# Designing a minibinder against bacterial acyl carrier protein

Target, a bacterial acyl carrier protein: MTRDDIMEKVVEVLEDALGADPEDIVPAASLTADLDAESIDFLDIVFKLEQTFGFKVGQGELFPENMTDNEEWVQGDDITEAGMAMLQEKLPHVDLTPVIESKKVSKLAGIVTVDSIVNFVERKLDAAG

Starting minibinder: SAVAAANAKTEARIRTADYRMDELRRNRGKLDPEYFRENYRELQIIRRELVERLERSRRASGQ

Predicted starting complex, target first:
């Protein structure tokens, strides 16, 4: 399955889950900021991805979990070295450049894009085969 | 209308929450008990907030 094939299927998943126009479902589009995704939509997207591609998604595997209550990882708006290492380990599918450069937790808002989803699917399919 | 479209989207999200809760219940015997409890409760909280959002919207548009 090529990356273009994966993108086509991901666009269909997101169109169905979010009611978004396909023209707005572009690689750089943020799920929350650009496509109006909420918590319930993330659960639906995971479910639809599992059905579409035949893999299972673990909790916190696709989308970042709440980090702000862990002082080892976050102090105010600043991400510690331990927090940064944790993010990079847990979110290899996400372009974390804005967070890495700023070290600000506020830069995580909207960090998951359509391209992040395609990267995640690509990595999951590579691991299976 | 914009209000009608927003309410329809909220209604669809409530149906998604109900579907997911039903799926958890159907698979309960296969799931770790703590995983079931935490996920089911999260969905209940989300569903309640969506219902409250819908009720507020309908009240504001004239009952």
């Amino acid at each position: 399955m090529t990356r273009d094939d994966i993108m086509e299927k991901v666009v269909e998943v997101l169109e169905d889950a979010l009611g978004a126009d396909p023209e707005d479902i572009v690689p750089a589009a943020s799920l929350t900021a650009d496509l109006d995704a909420e918590s319930i939509d993330f659960l639906d997207i995971v479910f639809k991805l599992e059905q579409t591609f035949g893999f299972k998604v673990g909790q916190g595997e696709l989308f970042p979990e709440n980090m702000t209550d862990n002082e080892e990882w976050v102090q105010g708006d600043d991400i510690t070295e331990a927090g940064m290492a944790m993010l990079q380990e847990k979110l290899p599918h996400v372009d974390l450049t804005p967070v890495i450069e700023s070290k600000k937790v506020s830069k995580l808002a909207g960090i998951v894009t359509v391209d992040s989803i395609v990267n995640f699917v690509e990595r999951k399919l590579d691991a299976a085969g | 209308s914009a209000v009608a479209a927003a309410n329809a989207k909220t209604e669809a999200r409530i149906r998604t929450a109900d579907y997911r809760m039903d799926e958890l219940r159907r698979n309960r015997g296969k799931l770790d008990p703590e995983y079931f409890r935490e996920n089911y409760r999260e969905l209940q909280i989300i569903r309640r907030e969506l219902v409250e959002r819908l009720e507020r919207s309908r009240r504001a548009s004239g009952q």

All structures and binding effects here are computed estimates, and confirming them would take experiments.

## Binder helix 1 and the target's helical surface

Q: In the starting design, E23 on binder helix 1 rests against the target's F47. What does the swap E23A do?

A: It is predicted to be neutral. Alanine keeps no lasting contact with the target, which suggests that the glutamate contributes little. The starting design remains the reference, the best design so far and the basis for the next variant.

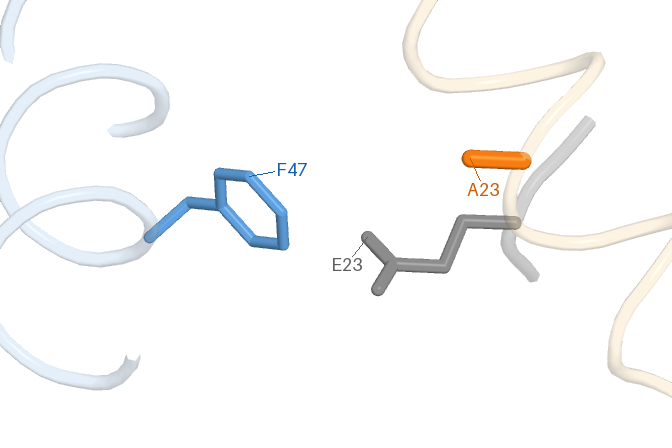
E23A beside the target's F47, with the old side chain in gray, the new one in orange and target residues in blue. The close-ups each come from a single predicted structure, whose polar contacts are dashed; only those that persist from model to model count as bonds in the text.

Q: The binder's R20 also lies against the target's F47. How does R20Y fare?

A: Predicted affinity increases greatly, and this variant becomes the reference. Tyrosine keeps the F47 contact, lies against the target's D44 and hydrogen-bonds to it. Its ring probably suits the exposed phenylalanine while its hydroxyl serves the neighboring acid.

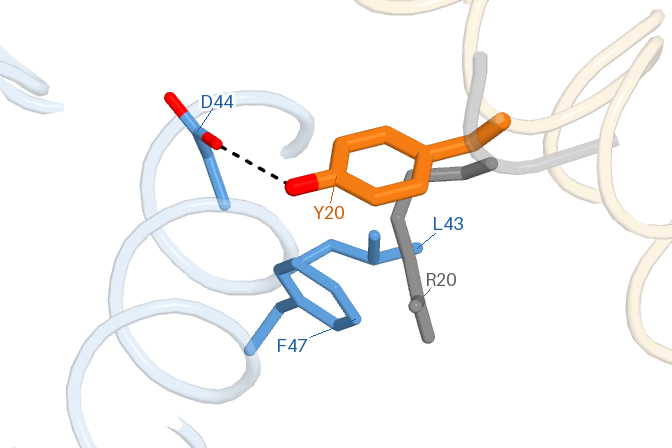
R20Y with the target's L43, D44 and F47.

Q: With the binder's Y20 now engaging the target's D44 and F47, what follows from Y20K?

A: The variant is predicted to bind more weakly, so tyrosine stays. Lysine touches only the target's L43. Binder Y19 picks up F47, but other contacts lapse, including the salt bridge from binder R13 to target D36. A flexible, positive chain seems a poor substitute for the ring, even near an acid.

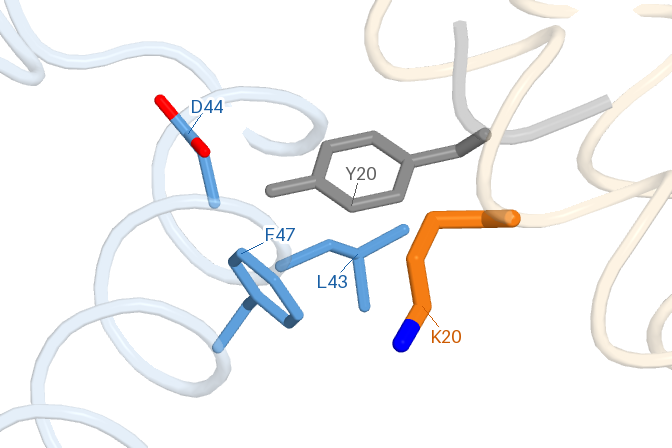
Y20K with the target's L43, D44 and F47.

Q: In the reference, binder E23 only grazes the target's F47. What about E23I?

A: The modelled interaction is essentially unchanged, and the swap is not kept. Like alanine, isoleucine finds no steady partner, so this position probably lies too far out for a hydrophobic group to help.

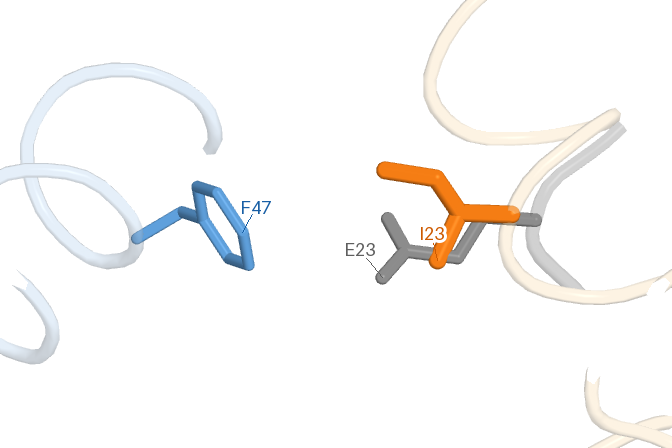
E23I near the target's F47.

Q: A17, on binder helix 1, sits against the target's I40. What happens with A17I?

A: The swap is predicted to be strongly deleterious and is dropped. The binder can no longer be placed on the target with confidence, so there are no reliable contacts to read. A branched side chain may simply need more room than I40 leaves.

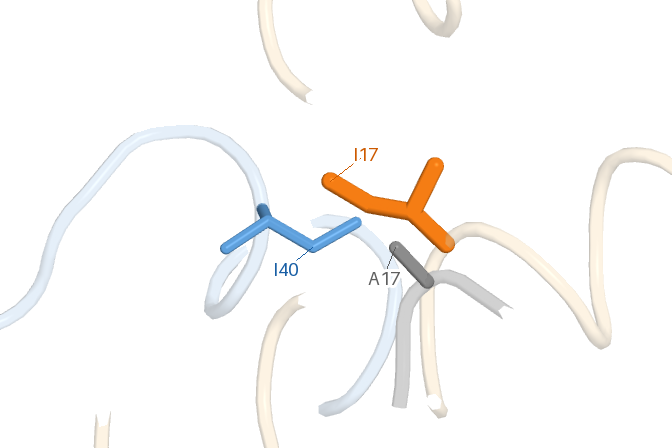
A17I and the target's I40.

Q: Binder R13 forms salt bridges with the target's D36, E38 and D41, hydrogen-bonds to the D36 backbone, and lies along target E38 and I40. What is the effect of R13K?

A: The variant is predicted to bind much more tightly and becomes the reference. Lysine gives up D36 but keeps the contacts with E38, I40 and D41. Meanwhile, Y35 on binder helix 2 settles against the target's E50 and K56, hydrogen-bonding to E50. The slimmer side chain may let the binder seat differently while still balancing the acidic patch.

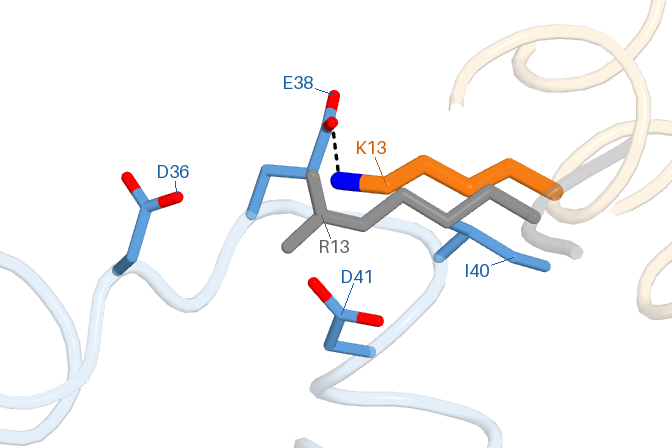
R13K with the target's D36, E38, I40 and D41.

## Along binder helix 2

Q: The binder's L43, on helix 2, contacts the target's own L43 and its F47. How does L43Y turn out?

A: Predicted affinity decreases sharply, and leucine is retained. Tyrosine touches the target's I40 and L43 but not F47, and binder Y35 loses its hold on target E50 and K56. The larger ring plausibly shifts helix 2 out of position.

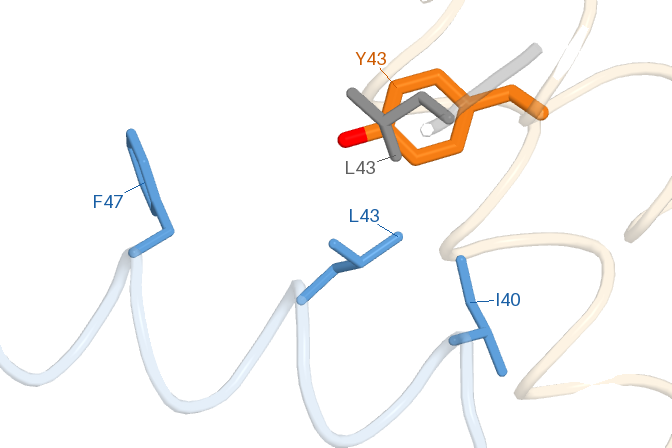
Binder L43Y with the target's I40, L43 and F47.

Q: Farther along helix 2, binder R53 makes a salt bridge with the target's E38. What does R53K do?

A: The modelled interaction gets weaker, so arginine stays. Lysine has the same charge but makes no persistent contact with the target. Arginine's longer reach and broad charged tip are probably needed here, although the same swap is favored at binder position 13.

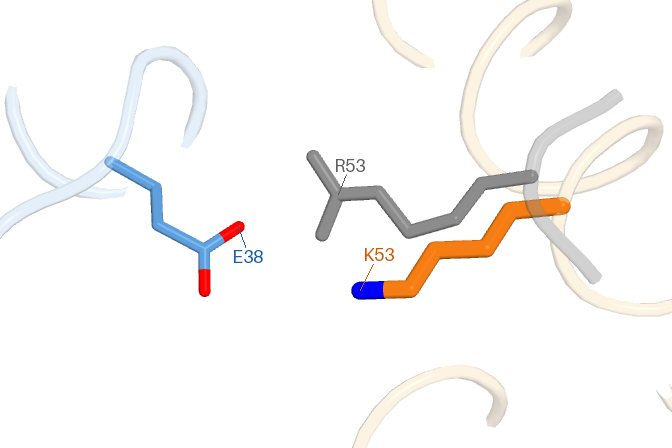
R53K and the target's E38.

Q: The binder has its own E38, on helix 2, which just brushes Q59 in a target loop. What comes of E38Q?

A: Predicted affinity holds about level, and the reference stands. Glutamine rests more fully against Q59, but neither that contact nor the loss of charge seems to matter much.

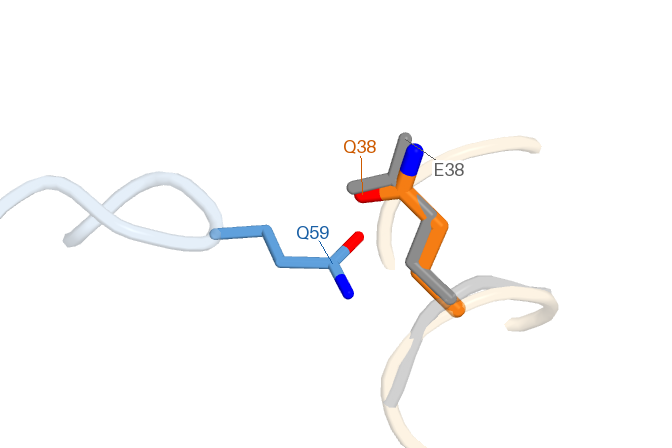
Binder E38Q beside the target's Q59.

## Around the target's I40, D44 and Q59

Q: T16, on binder helix 1, lies against the target's I40 and D44. What is the result of T16D?

A: The variant is predicted to bind far more weakly and is set aside. No dependable bound arrangement emerges. A likely cause is that aspartate puts negative charge next to both the acidic D44 and the nonpolar I40.

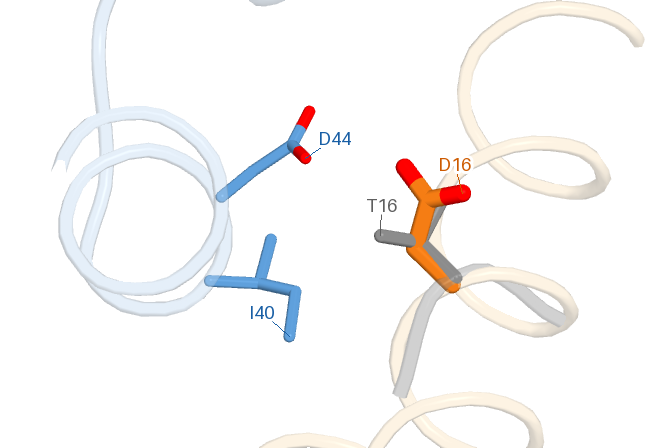
T16D with the target's I40 and D44.

Q: N39, on binder helix 2, touches the target's F47. What happens with N39Y?

A: The swap is predicted to be beneficial, and it enters the reference. Tyrosine contacts the target's L43, F47, G58 and Q59 and hydrogen-bonds to the backbone of V57, G58 and Q59. Binder E42 gains a hydrogen bond to Q59, while binder L43 lets go of F47. The tyrosine appears to span a gap that asparagine cannot, with its ring on the hydrophobic patch and its hydroxyl at the loop.

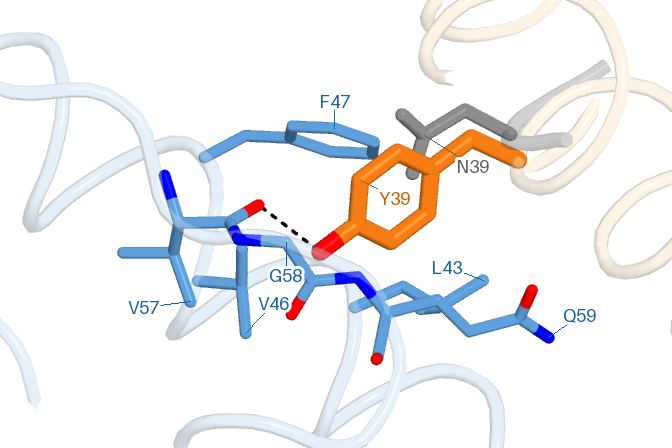
N39Y with the target's L43, V46, F47, V57, G58 and Q59.

Q: Binder T16 still meets the target's I40 and D44. How does T16K compare?

A: Predicted binding is about the same, so threonine remains. Lysine keeps both contacts and adds a salt bridge to D44. However, binder K13 loses its bridge to target D41, and binder L50 loses touch with target I40. Gains and losses may cancel. The position appears to accept positive charge far more readily than negative.

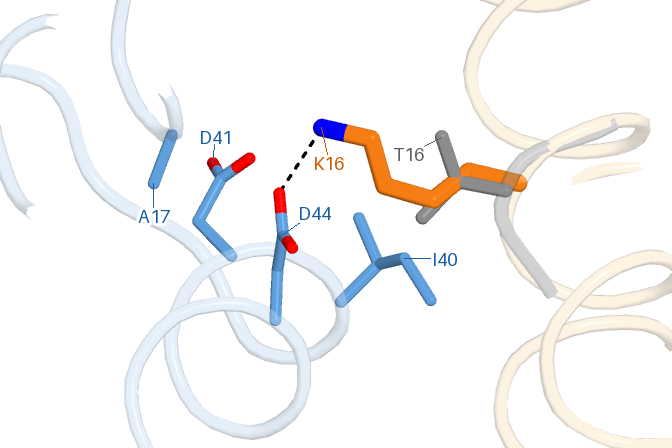
T16K with the target's A17, I40, D41 and D44.

Q: Binder A17 now makes only glancing contact with the target's I40. What does A17R bring?

A: The modelled interaction gets much weaker, and the swap is discarded. Arginine does reach I40, and binder Y20 gains contact with target L43, but binder Y35 comes away from target E50 and K56. Since isoleucine also fares badly, size is the likely problem: a larger residue here may disturb how the whole binder sits.

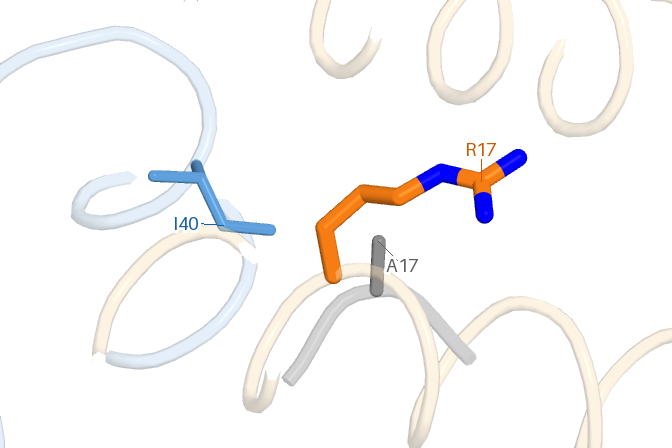
Binder A17R and the target's I40.

## The target's L43, F47 and nearby loop

Q: E42, on binder helix 2, lies against the target's L43 and hydrogen-bonds to its Q59. What is the effect of E42A?

A: It is predicted to be neutral and is not carried forward. Alanine only skims those residues and loses the hydrogen bond. That bond is probably worth little, as is common for polar contacts that compete with water.

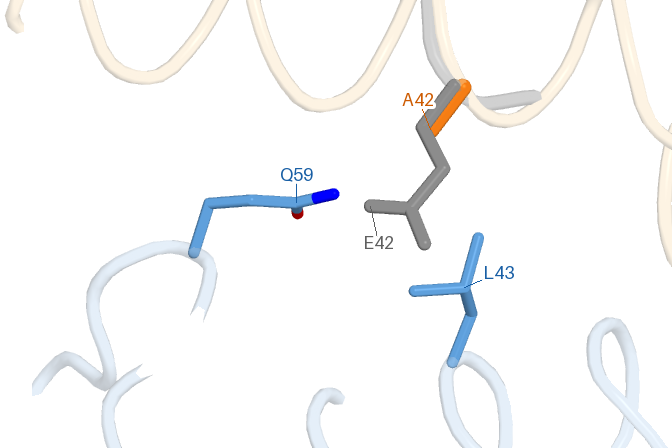
E42A with the target's L43 and Q59.

Q: Binder L43 now touches just the target's L43. How does L43E fare?

A: Predicted affinity falls steeply, so leucine is kept. Glutamate contacts the target's L43 and F47, and binder Y20 gains a hydrogen bond to target K48, but binder K13 loses target E38 and I40. Burying a charge against hydrophobic residues is probably costly. Taken with the tyrosine variant, this suggests that the site needs a nonpolar side chain of moderate size.

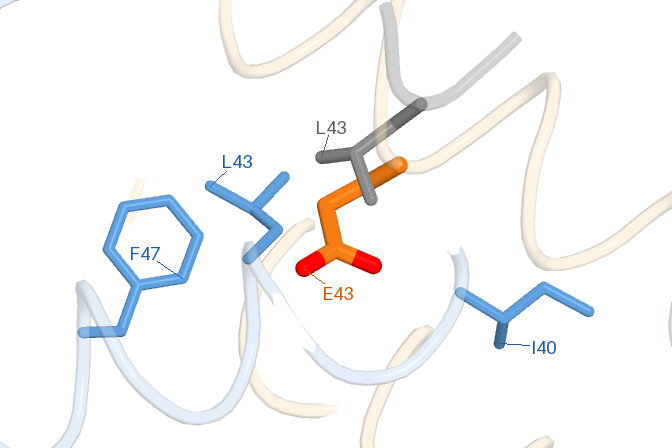
Binder L43E with the target's I40, L43 and F47.

Q: Y20, on binder helix 1, hydrogen-bonds to the target's D44 and rests against D44 and F47. What follows from Y20I?

A: The swap is predicted to be highly deleterious, and tyrosine stays. Isoleucine touches both residues but cannot make the hydrogen bond. Contacts around the target's F47 also reshuffle, with binder Y19 and E23 gaining it and binder Y39 losing it, while binder T16 and Y35 each give up some contact. Hydrophobicity alone seems insufficient. Arginine, lysine and isoleucine all lack tyrosine's pairing of a ring with a hydroxyl, though these variants do not separate the two features.

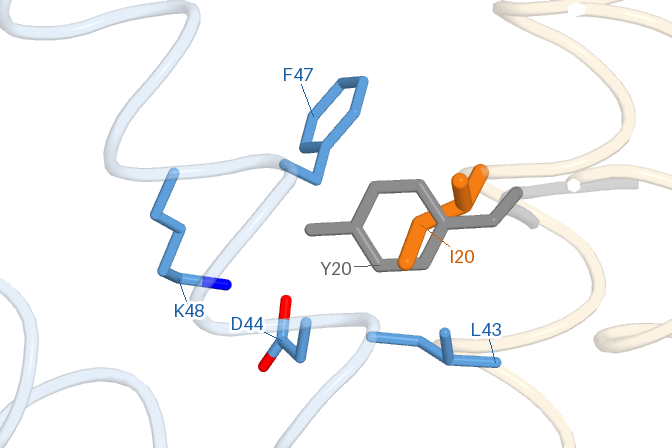
Y20I with the target's L43, D44, F47 and K48.

Q: Binder E38, on helix 2, now rests against the target's Q59. What does E38M do?

A: The modelled interaction stays much as it was, and so does the reference. Methionine keeps the Q59 contact. Acidic, neutral polar and nonpolar side chains all perform alike here, which points to an undemanding position at the rim.

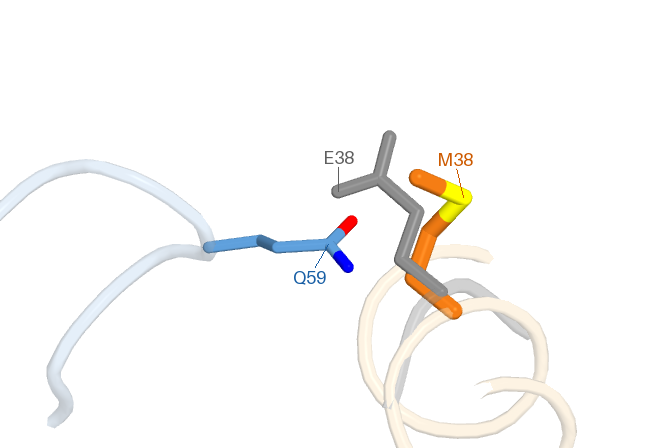
Binder E38M beside the target's Q59.

Q: Binder E42 touches the target's L43 and hydrogen-bonds to its Q59. What about E42D?

A: Predicted affinity shows no real change, and the swap is not adopted. The shorter aspartate keeps the hydrogen bond but loses L43. Together with the alanine variant, this suggests that neither contact is essential.

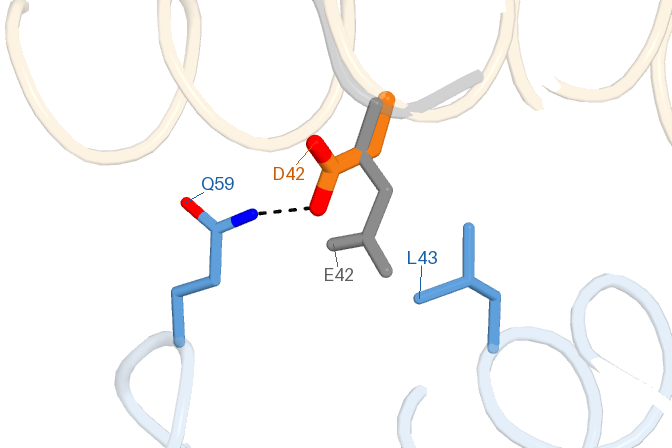
E42D with the target's L43 and Q59.

## The whole interface

The best design carries R13K, R20Y and N39Y. It is predicted to bind much more tightly than the starting design, and its interface is modelled with confidence.

Final minibinder: SAVAAANAKTEAKIRTADYYMDELRRNRGKLDPEYFREYYRELQIIRRELVERLERSRRASGQ

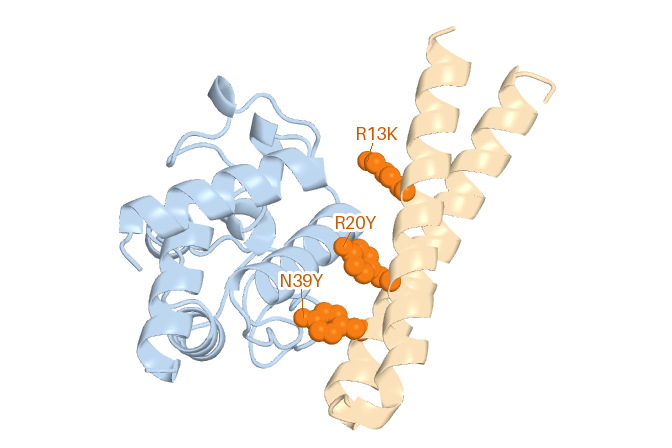
The final complex, with the target in pale blue, the binder in pale orange and the side chains that differ from the start as orange spheres.

The predictions favor covering the target's hydrophobic I40, L43 and F47 while meeting the polar groups around them. Tyrosine does both at binder positions 20 and 39, linking F47 to the target's D44 in one case and to its V57 to Q59 loop backbone in the other. Binder L43 is best left a leucine, and binder I46 and L50, which are untested, add nonpolar cover over target I40. Binder Y35 is also untested, but its contact with target E50 and K56 appears alongside a large predicted gain and fades in several variants predicted to bind more weakly.

The target's acidic patch favors positive side chains of the right shape: lysine at binder position 13 for target E38 and D41, and arginine at binder position 53 for target E38. Binder position 17 favors a small residue such as alanine, and position 16 takes threonine or lysine.

The predictions argue against bulk at binder positions 17 and 43, negative charge at 16 and 43, and replacing the tyrosine at 20. Binder positions 23, 38 and 42 tolerate every swap tried, with no predicted gain.